# Substitutions in a nanobody against a Uma2 family endonuclease

The target was a Uma2 family endonuclease from Acidobacteriota, possibly a single domain of it: MDLAVKWQELMINPFFQDIPYKVELNKFGLILMSPASNRYGILQFKVGREIERKKKGGIIITECSILTNEGVRIAHVAWASDEFITEFGEITPYPKSPEICVEIKSTANSKAEMEEKTRLYLEKGALEVWIVDEYGKVNFFSHTGKIKKSKIVENFKL

The starting nanobody, numbered sequentially along the chain, was: QVQLVESGGGSVQAGGSLRLSCAASGKTLSELNVGWFRQAPGKEREGVAALFTETGYRYYADSVKGRFTVSLDNAKNTVYLQMNSLKPEDTALYYCAAGDQKYAGVILPEQVQYWGQGTQVTVSA

All structures and outcomes here came from a predictive model rather than experiments, so real binding may differ.

## Tyrosine 57 to threonine, isoleucine 107 to serine

This variant ranked far below the starting design, which served as the baseline. Binder Tyr57 in CDR2 had rested on target Ile19 and Pro20, and Ile107 in CDR3 on target Phe15 and Phe16. No reliable pose emerged, but a small polar serine would plausibly cover those aromatic rings poorly.

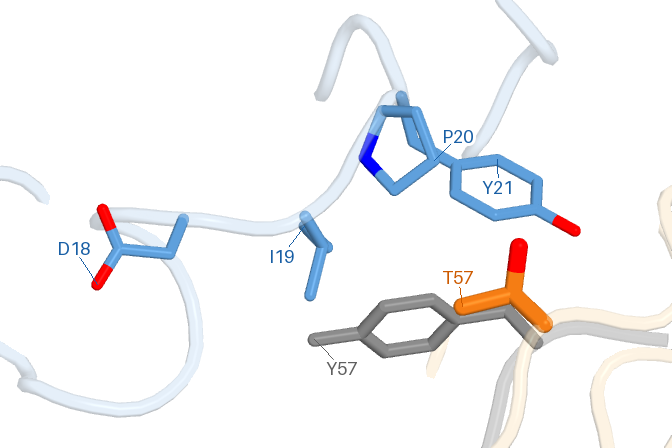
Tyrosine 57 to threonine near target Ile19 and Pro20, with the old side chain gray, the new one orange and target residues blue. Only one of the repeated predictions is pictured each time, with dashes for its possible hydrogen bonds; the text follows the consensus of the predictions, so the two can differ.

## Glutamate 54 to phenylalanine, alanine 104 to tyrosine

The pair underperformed badly in silico. Binder Glu54 had touched target Pro35, while Ala104 sat among target Phe16, Ile31 and Met33, with a backbone hydrogen bond to Ile31. Tyrosine may have been too large for that space, although the complex was too uncertain to show this.

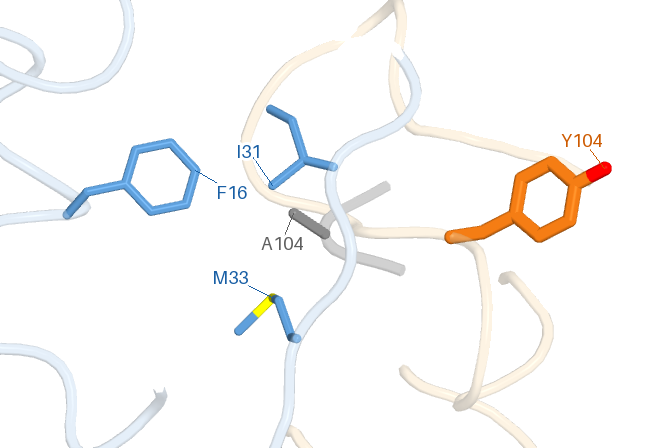
Alanine 104 to tyrosine, overlaid on the baseline pose, with target Phe16, Ile31 and Met33.

## Tyrosine 59 to leucine, glutamine 111 to methionine

These substitutions were computed to be unfavorable. Binder Tyr59 had leaned on target Phe15, and Gln111 in CDR3 had hydrogen bonded to the backbone of target Gly29 and Ile31. The variant could not be placed with confidence, but methionine lacks the amide that probably suited this exposed backbone.

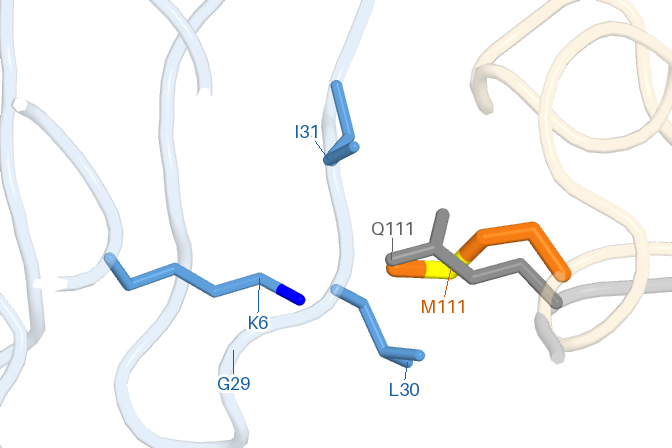
Glutamine 111 to methionine beside target Gly29, Leu30 and Ile31.

## Phenylalanine 52 to asparagine, tyrosine 103 to histidine

The variant ranked much lower than the baseline. Binder Phe52 had covered target Phe15, Tyr21 and Met33, and Tyr103 had lain against target Leu30 and Leu32. Smaller, more polar residues probably matched these greasy surfaces poorly, though no dependable pose was available to check.

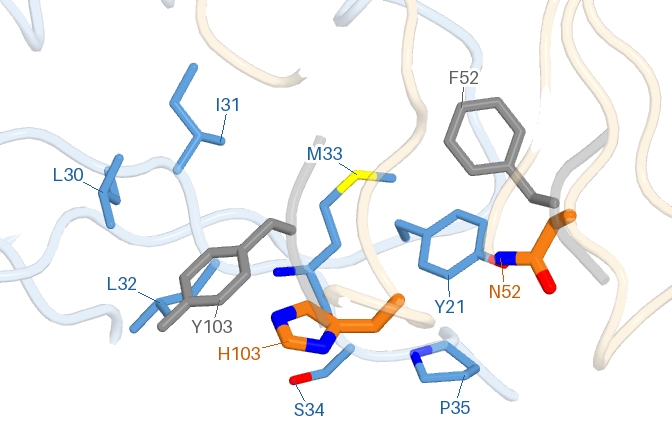
Phenylalanine 52 to asparagine and tyrosine 103 to histidine, overlaid on the baseline pose, with target Tyr21, Leu30, Leu32 and Met33.

## Glutamate 54 to tryptophan, glutamine 111 to tryptophan

The two tryptophans were computed to be strongly unfavorable. They replaced the binder residues that had met target Pro35 and the backbone of Gly29 and Ile31, and left the binding mode unresolved. Excess bulk or lost hydrogen bonding could each have been responsible.

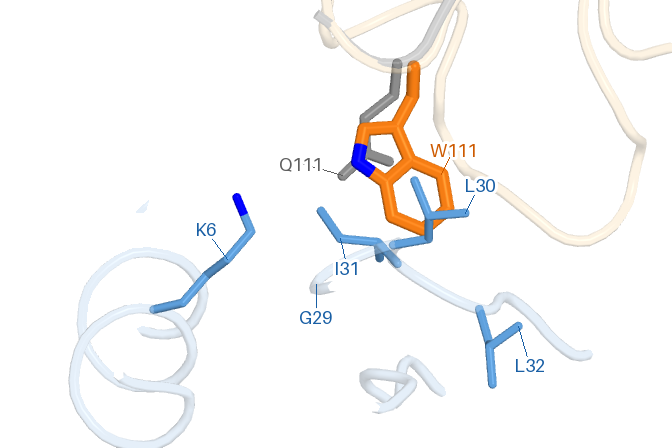
Glutamine 111 to tryptophan, superimposed on the baseline pose, near target Lys6, Gly29 and Ile31.

## Tyrosine 57 to threonine, tyrosine 59 to glutamine

This variant outperformed the starting design in silico and became the baseline. Binder Thr57 kept the contacts with target Ile19 and Pro20. Gln59 still touched target Phe15, but also reached Ile19 and hydrogen bonded to the backbone of Gln17. Elsewhere, binder Ala50 and Ala61 gained contact with target Phe15 as Phe52 lost it, and binder Leu108 met target Ile31.

Glutamine can pack with its stem and hydrogen bond with its tip, which may have suited this target loop, though neither substitution was tested alone. Since Thr57 was tolerated here, Ser107 became the likelier culprit in the first variant.

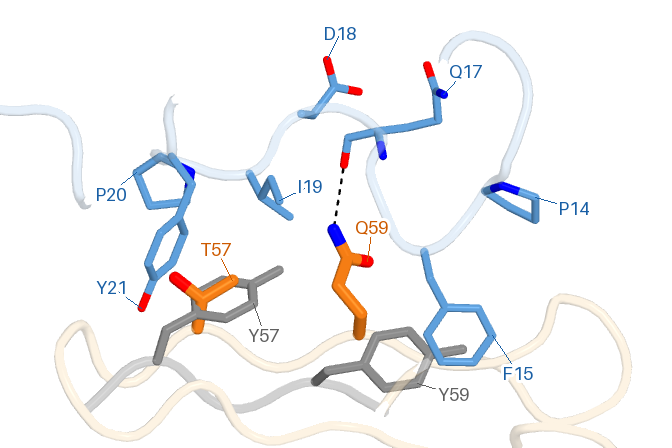
Tyrosine 57 to threonine and tyrosine 59 to glutamine against target Phe15, Gln17, Ile19 and Pro20.

## Glutamine 59 to tyrosine, glutamine 111 to glycine

Against the new baseline, this pair ranked far lower. It removed the binder amides facing the backbone of target Gln17, Gly29 and Ile31, and gave no trustworthy pose. Tyr59 had been compatible with the starting pose, so losing the side chain at 111 probably contributed.

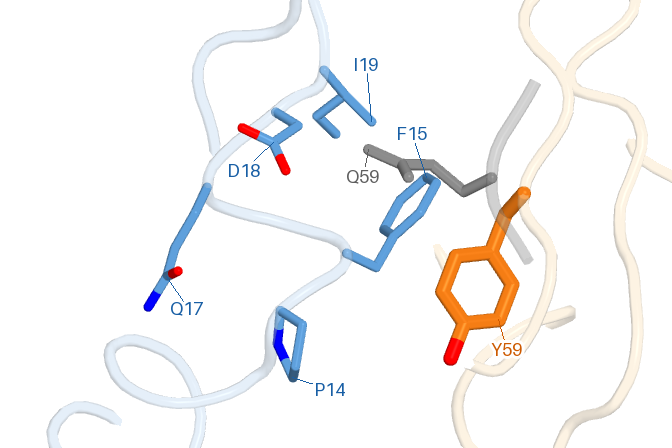
Glutamine 59 to tyrosine beside target Phe15, Gln17 and Ile19.

## Alanine 50 to leucine, phenylalanine 52 to methionine

These CDR2 substitutions underperformed in silico. Binder Leu50 still touched target Phe15, and Met52 still touched target Tyr21 and Met33. With the same partners before and after, the contacts did not explain the drop.

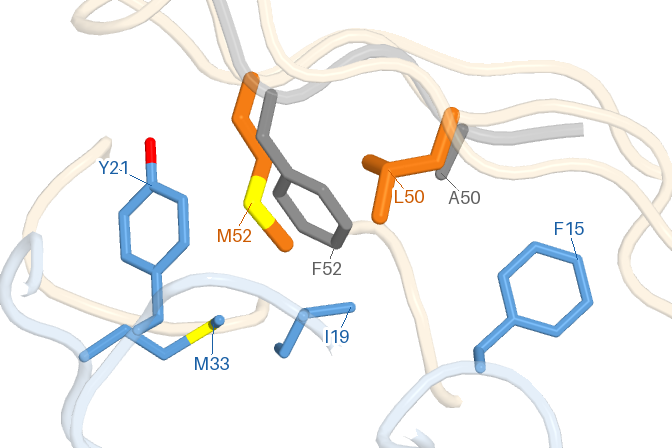
Alanine 50 to leucine and phenylalanine 52 to methionine with target Phe15, Tyr21 and Met33.

## Glutamine 59 to glutamate, glutamine 101 to glutamate

The acidic pair was computed to be highly unfavorable. Binder Gln101 had only grazed target Met33, whereas Gln59 had bonded to the backbone of target Gln17. The new pose was uncertain, but charged glutamate cannot donate a hydrogen bond to a carbonyl and would be costly to bury beside target Phe15 and Ile19.

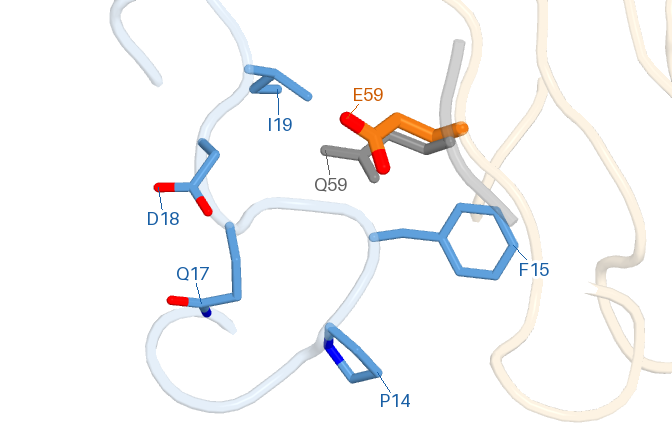
Glutamine 59 to glutamate near target Phe15, Gln17, Asp18 and Ile19.

## Threonine 55 to asparagine, tyrosine 103 to proline

A steep fall in rank followed these substitutions. Binder Thr55 had hydrogen bonded to target Tyr21 and touched Pro35, while Tyr103 had covered target Leu30 and Leu32. The model found no convincing arrangement. Besides removing the aromatic ring, proline may have distorted the neighboring backbone bonds from binder Lys102 and Ala104 to target Met33 and Ile31.

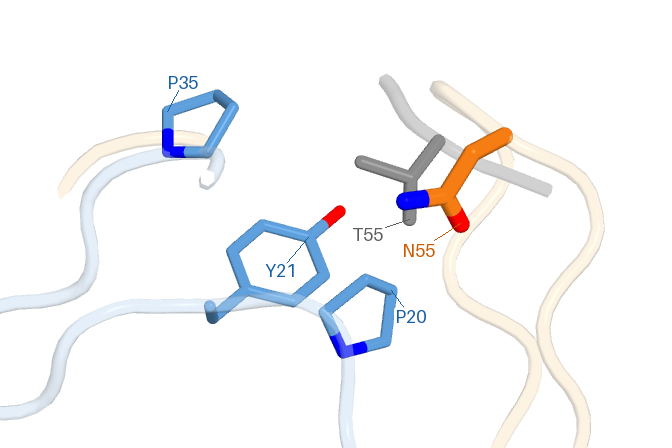
Threonine 55 to asparagine among target Pro20, Tyr21 and Pro35.

## Tyrosine 103 to methionine, isoleucine 107 to methionine

The double methionine variant ranked below the baseline. Binder Met103 retained target Leu30 and Leu32, and Met107 retained target Phe15 and Phe16, but binder Ala50 and Ala61 lost touch with Phe15. Flexible chains may have seated the nanobody less precisely than a ring and a branched residue.

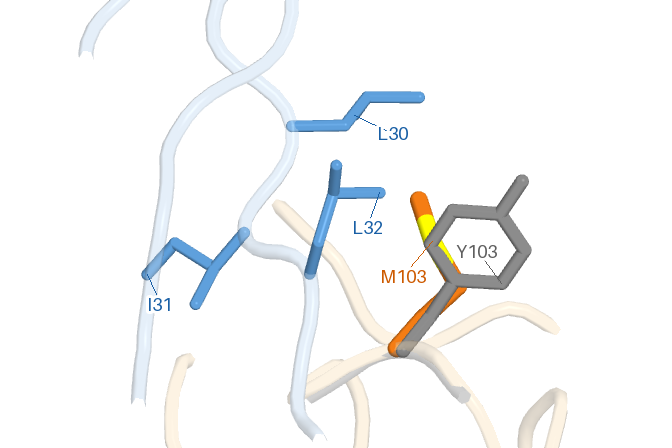
Tyrosine 103 to methionine over target Leu30, Ile31 and Leu32.

## Threonine 55 to tyrosine, lysine 102 to arginine

This combination was computed to be unfavorable. Binder Tyr55 added contact with target Pro20 and a hydrogen bond to the backbone of Ala36, but gave up the hydrogen bond to target Tyr21. Binder Arg102 preserved the backbone pairing with target Met33. The Tyr21 bond may have mattered more than the additions, though arginine could also have carried a cost.

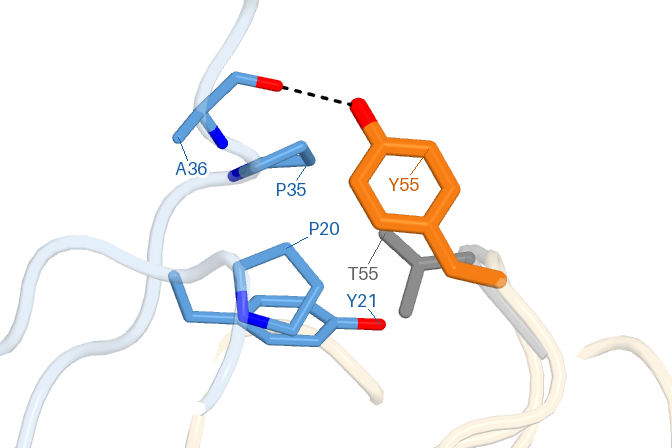
Threonine 55 to tyrosine with target Pro20, Tyr21, Pro35 and Ala36.

## Glutamine 101 to arginine, isoleucine 107 to valine

The variant ranked higher, and both substitutions were carried forward. Binder Arg101 only brushed target Met33, as glutamine had, and Val107 stayed on target Phe15 and Phe16. The contacts left the gain unexplained, although valine preserved the branched, nonpolar character that serine and methionine had not fully matched.

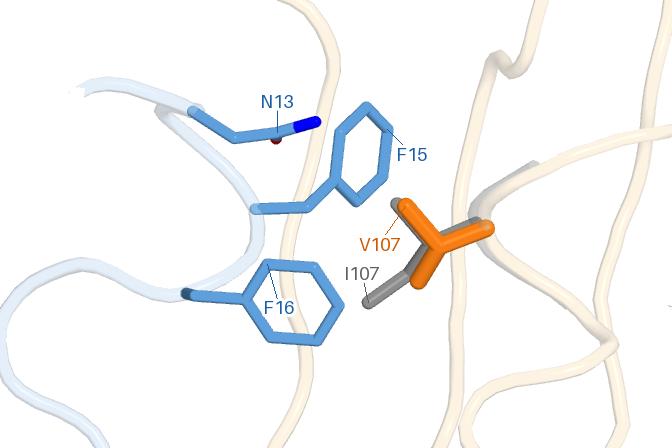
Isoleucine 107 to valine beside target Asn13, Phe15 and Phe16.

## Threonine 57 to isoleucine, glutamine 59 to leucine

In silico, this pair underperformed by a wide margin. Binder Ile57 kept target Pro20 but lost Ile19. Leu59 still lay against target Phe15 and Ile19, without the hydrogen bond to Gln17. Binder Ala50 and Ala61 also left target Phe15, and Thr55 lost a backbone hydrogen bond to target Tyr21, although Gln111 gained packing on target Ile31. The polar residues thus seemed to help position CDR2 as a whole.

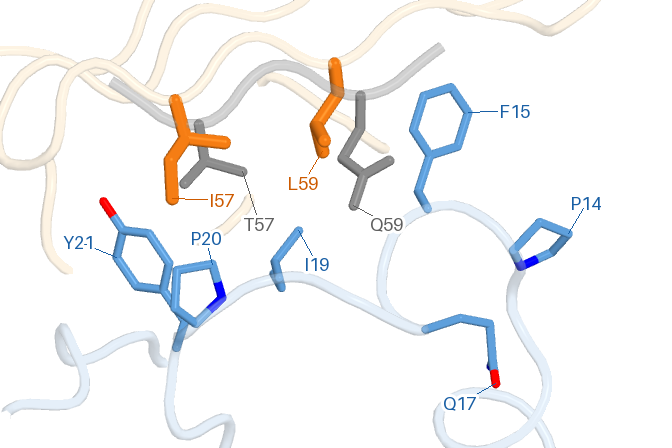
Threonine 57 to isoleucine and glutamine 59 to leucine against target Phe15, Gln17, Ile19 and Pro20.

## Leucine 108 to phenylalanine, glutamine 111 to glutamate

Together these were computed to be favorable, and they joined the baseline. Binder Phe108 kept target Ile31 and extended to Leu10 on a helix. Glu111 hydrogen bonded to the backbone of target Ile31 and packed against that residue, giving up Gly29 and Leu30. Binder framework residue Asp62 also reached target Pro14.

The larger ring may have covered more nonpolar surface while glutamate preserved a hydrogen bond acceptor, but their contributions could not be separated.

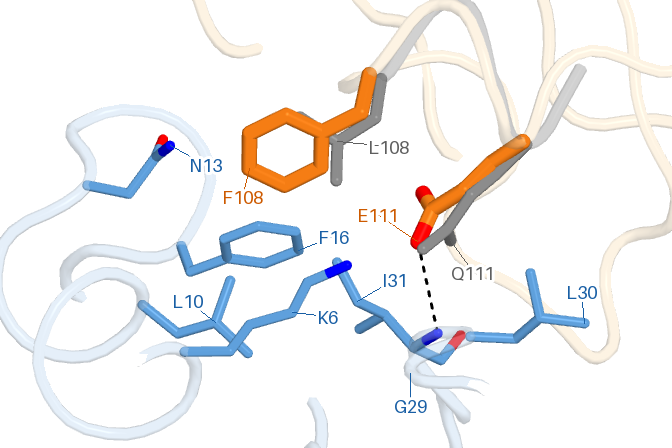
Leucine 108 to phenylalanine and glutamine 111 to glutamate near target Lys6, Leu10 and Ile31.

## Glutamine 59 to methionine, lysine 102 to tyrosine

This variant ranked far beneath the baseline. Binder Gln59 had by then been bonding to the backbones of target Pro14 and Gln17, which methionine's side chain could not reproduce. Binder Lys102 had paired with target Met33 through its backbone, so tyrosine's effect was harder to judge, especially without a credible pose.

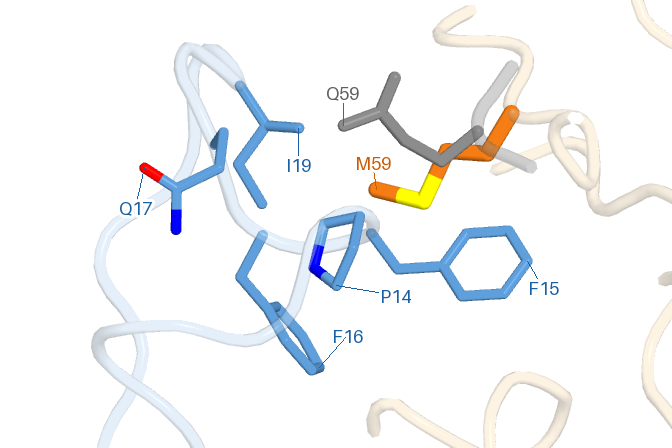
Glutamine 59 to methionine beside target Pro14, Phe15, Gln17 and Ile19.

## The resulting design and what the target favored

The best design overall was: QVQLVESGGGSVQAGGSLRLSCAASGKTLSELNVGWFRQAPGKEREGVAALFTETGTRQYADSVKGRFTVSLDNAKNTVYLQMNSLKPEDTALYYCAAGDRKYAGVVFPEEVQYWGQGTQVTVSA

It carried Thr57, Gln59, Arg101, Val107, Phe108 and Glu111, ranked far above the starting design, and had a confidently predicted interface.

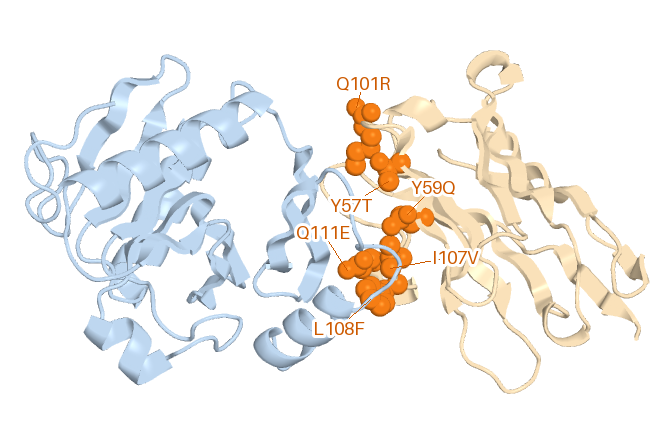
The final complex, with the target pale blue, the binder pale orange and the substituted side chains as orange spheres.

The predictions favored a binder that covered the target's nonpolar patches while hydrogen bonding to the backbone beside them. In CDR2, that meant glutamine at 59 for the target loop from Pro14 to Ile19, threonine at 55 for target Tyr21, and threonine at 57, supported by a small Ala50 and an aromatic Phe52.

In CDR3, they favored backbone pairing from binder positions 102 and 104 to target Met33 and Ile31, with tyrosine at 103 and alanine at 104. A branched nonpolar residue at 107 suited target Phe15 and Phe16, phenylalanine at 108 reached target Leu10, and glutamate or glutamine at 111 engaged the backbone of target Ile31.

Because substitutions came in pairs, these preferences remained inferences. The predictions argued against replacing binder Gln59, adding bulk at 54 or 104, putting small polar residues at 52 or 107, and removing the polar tip at 111.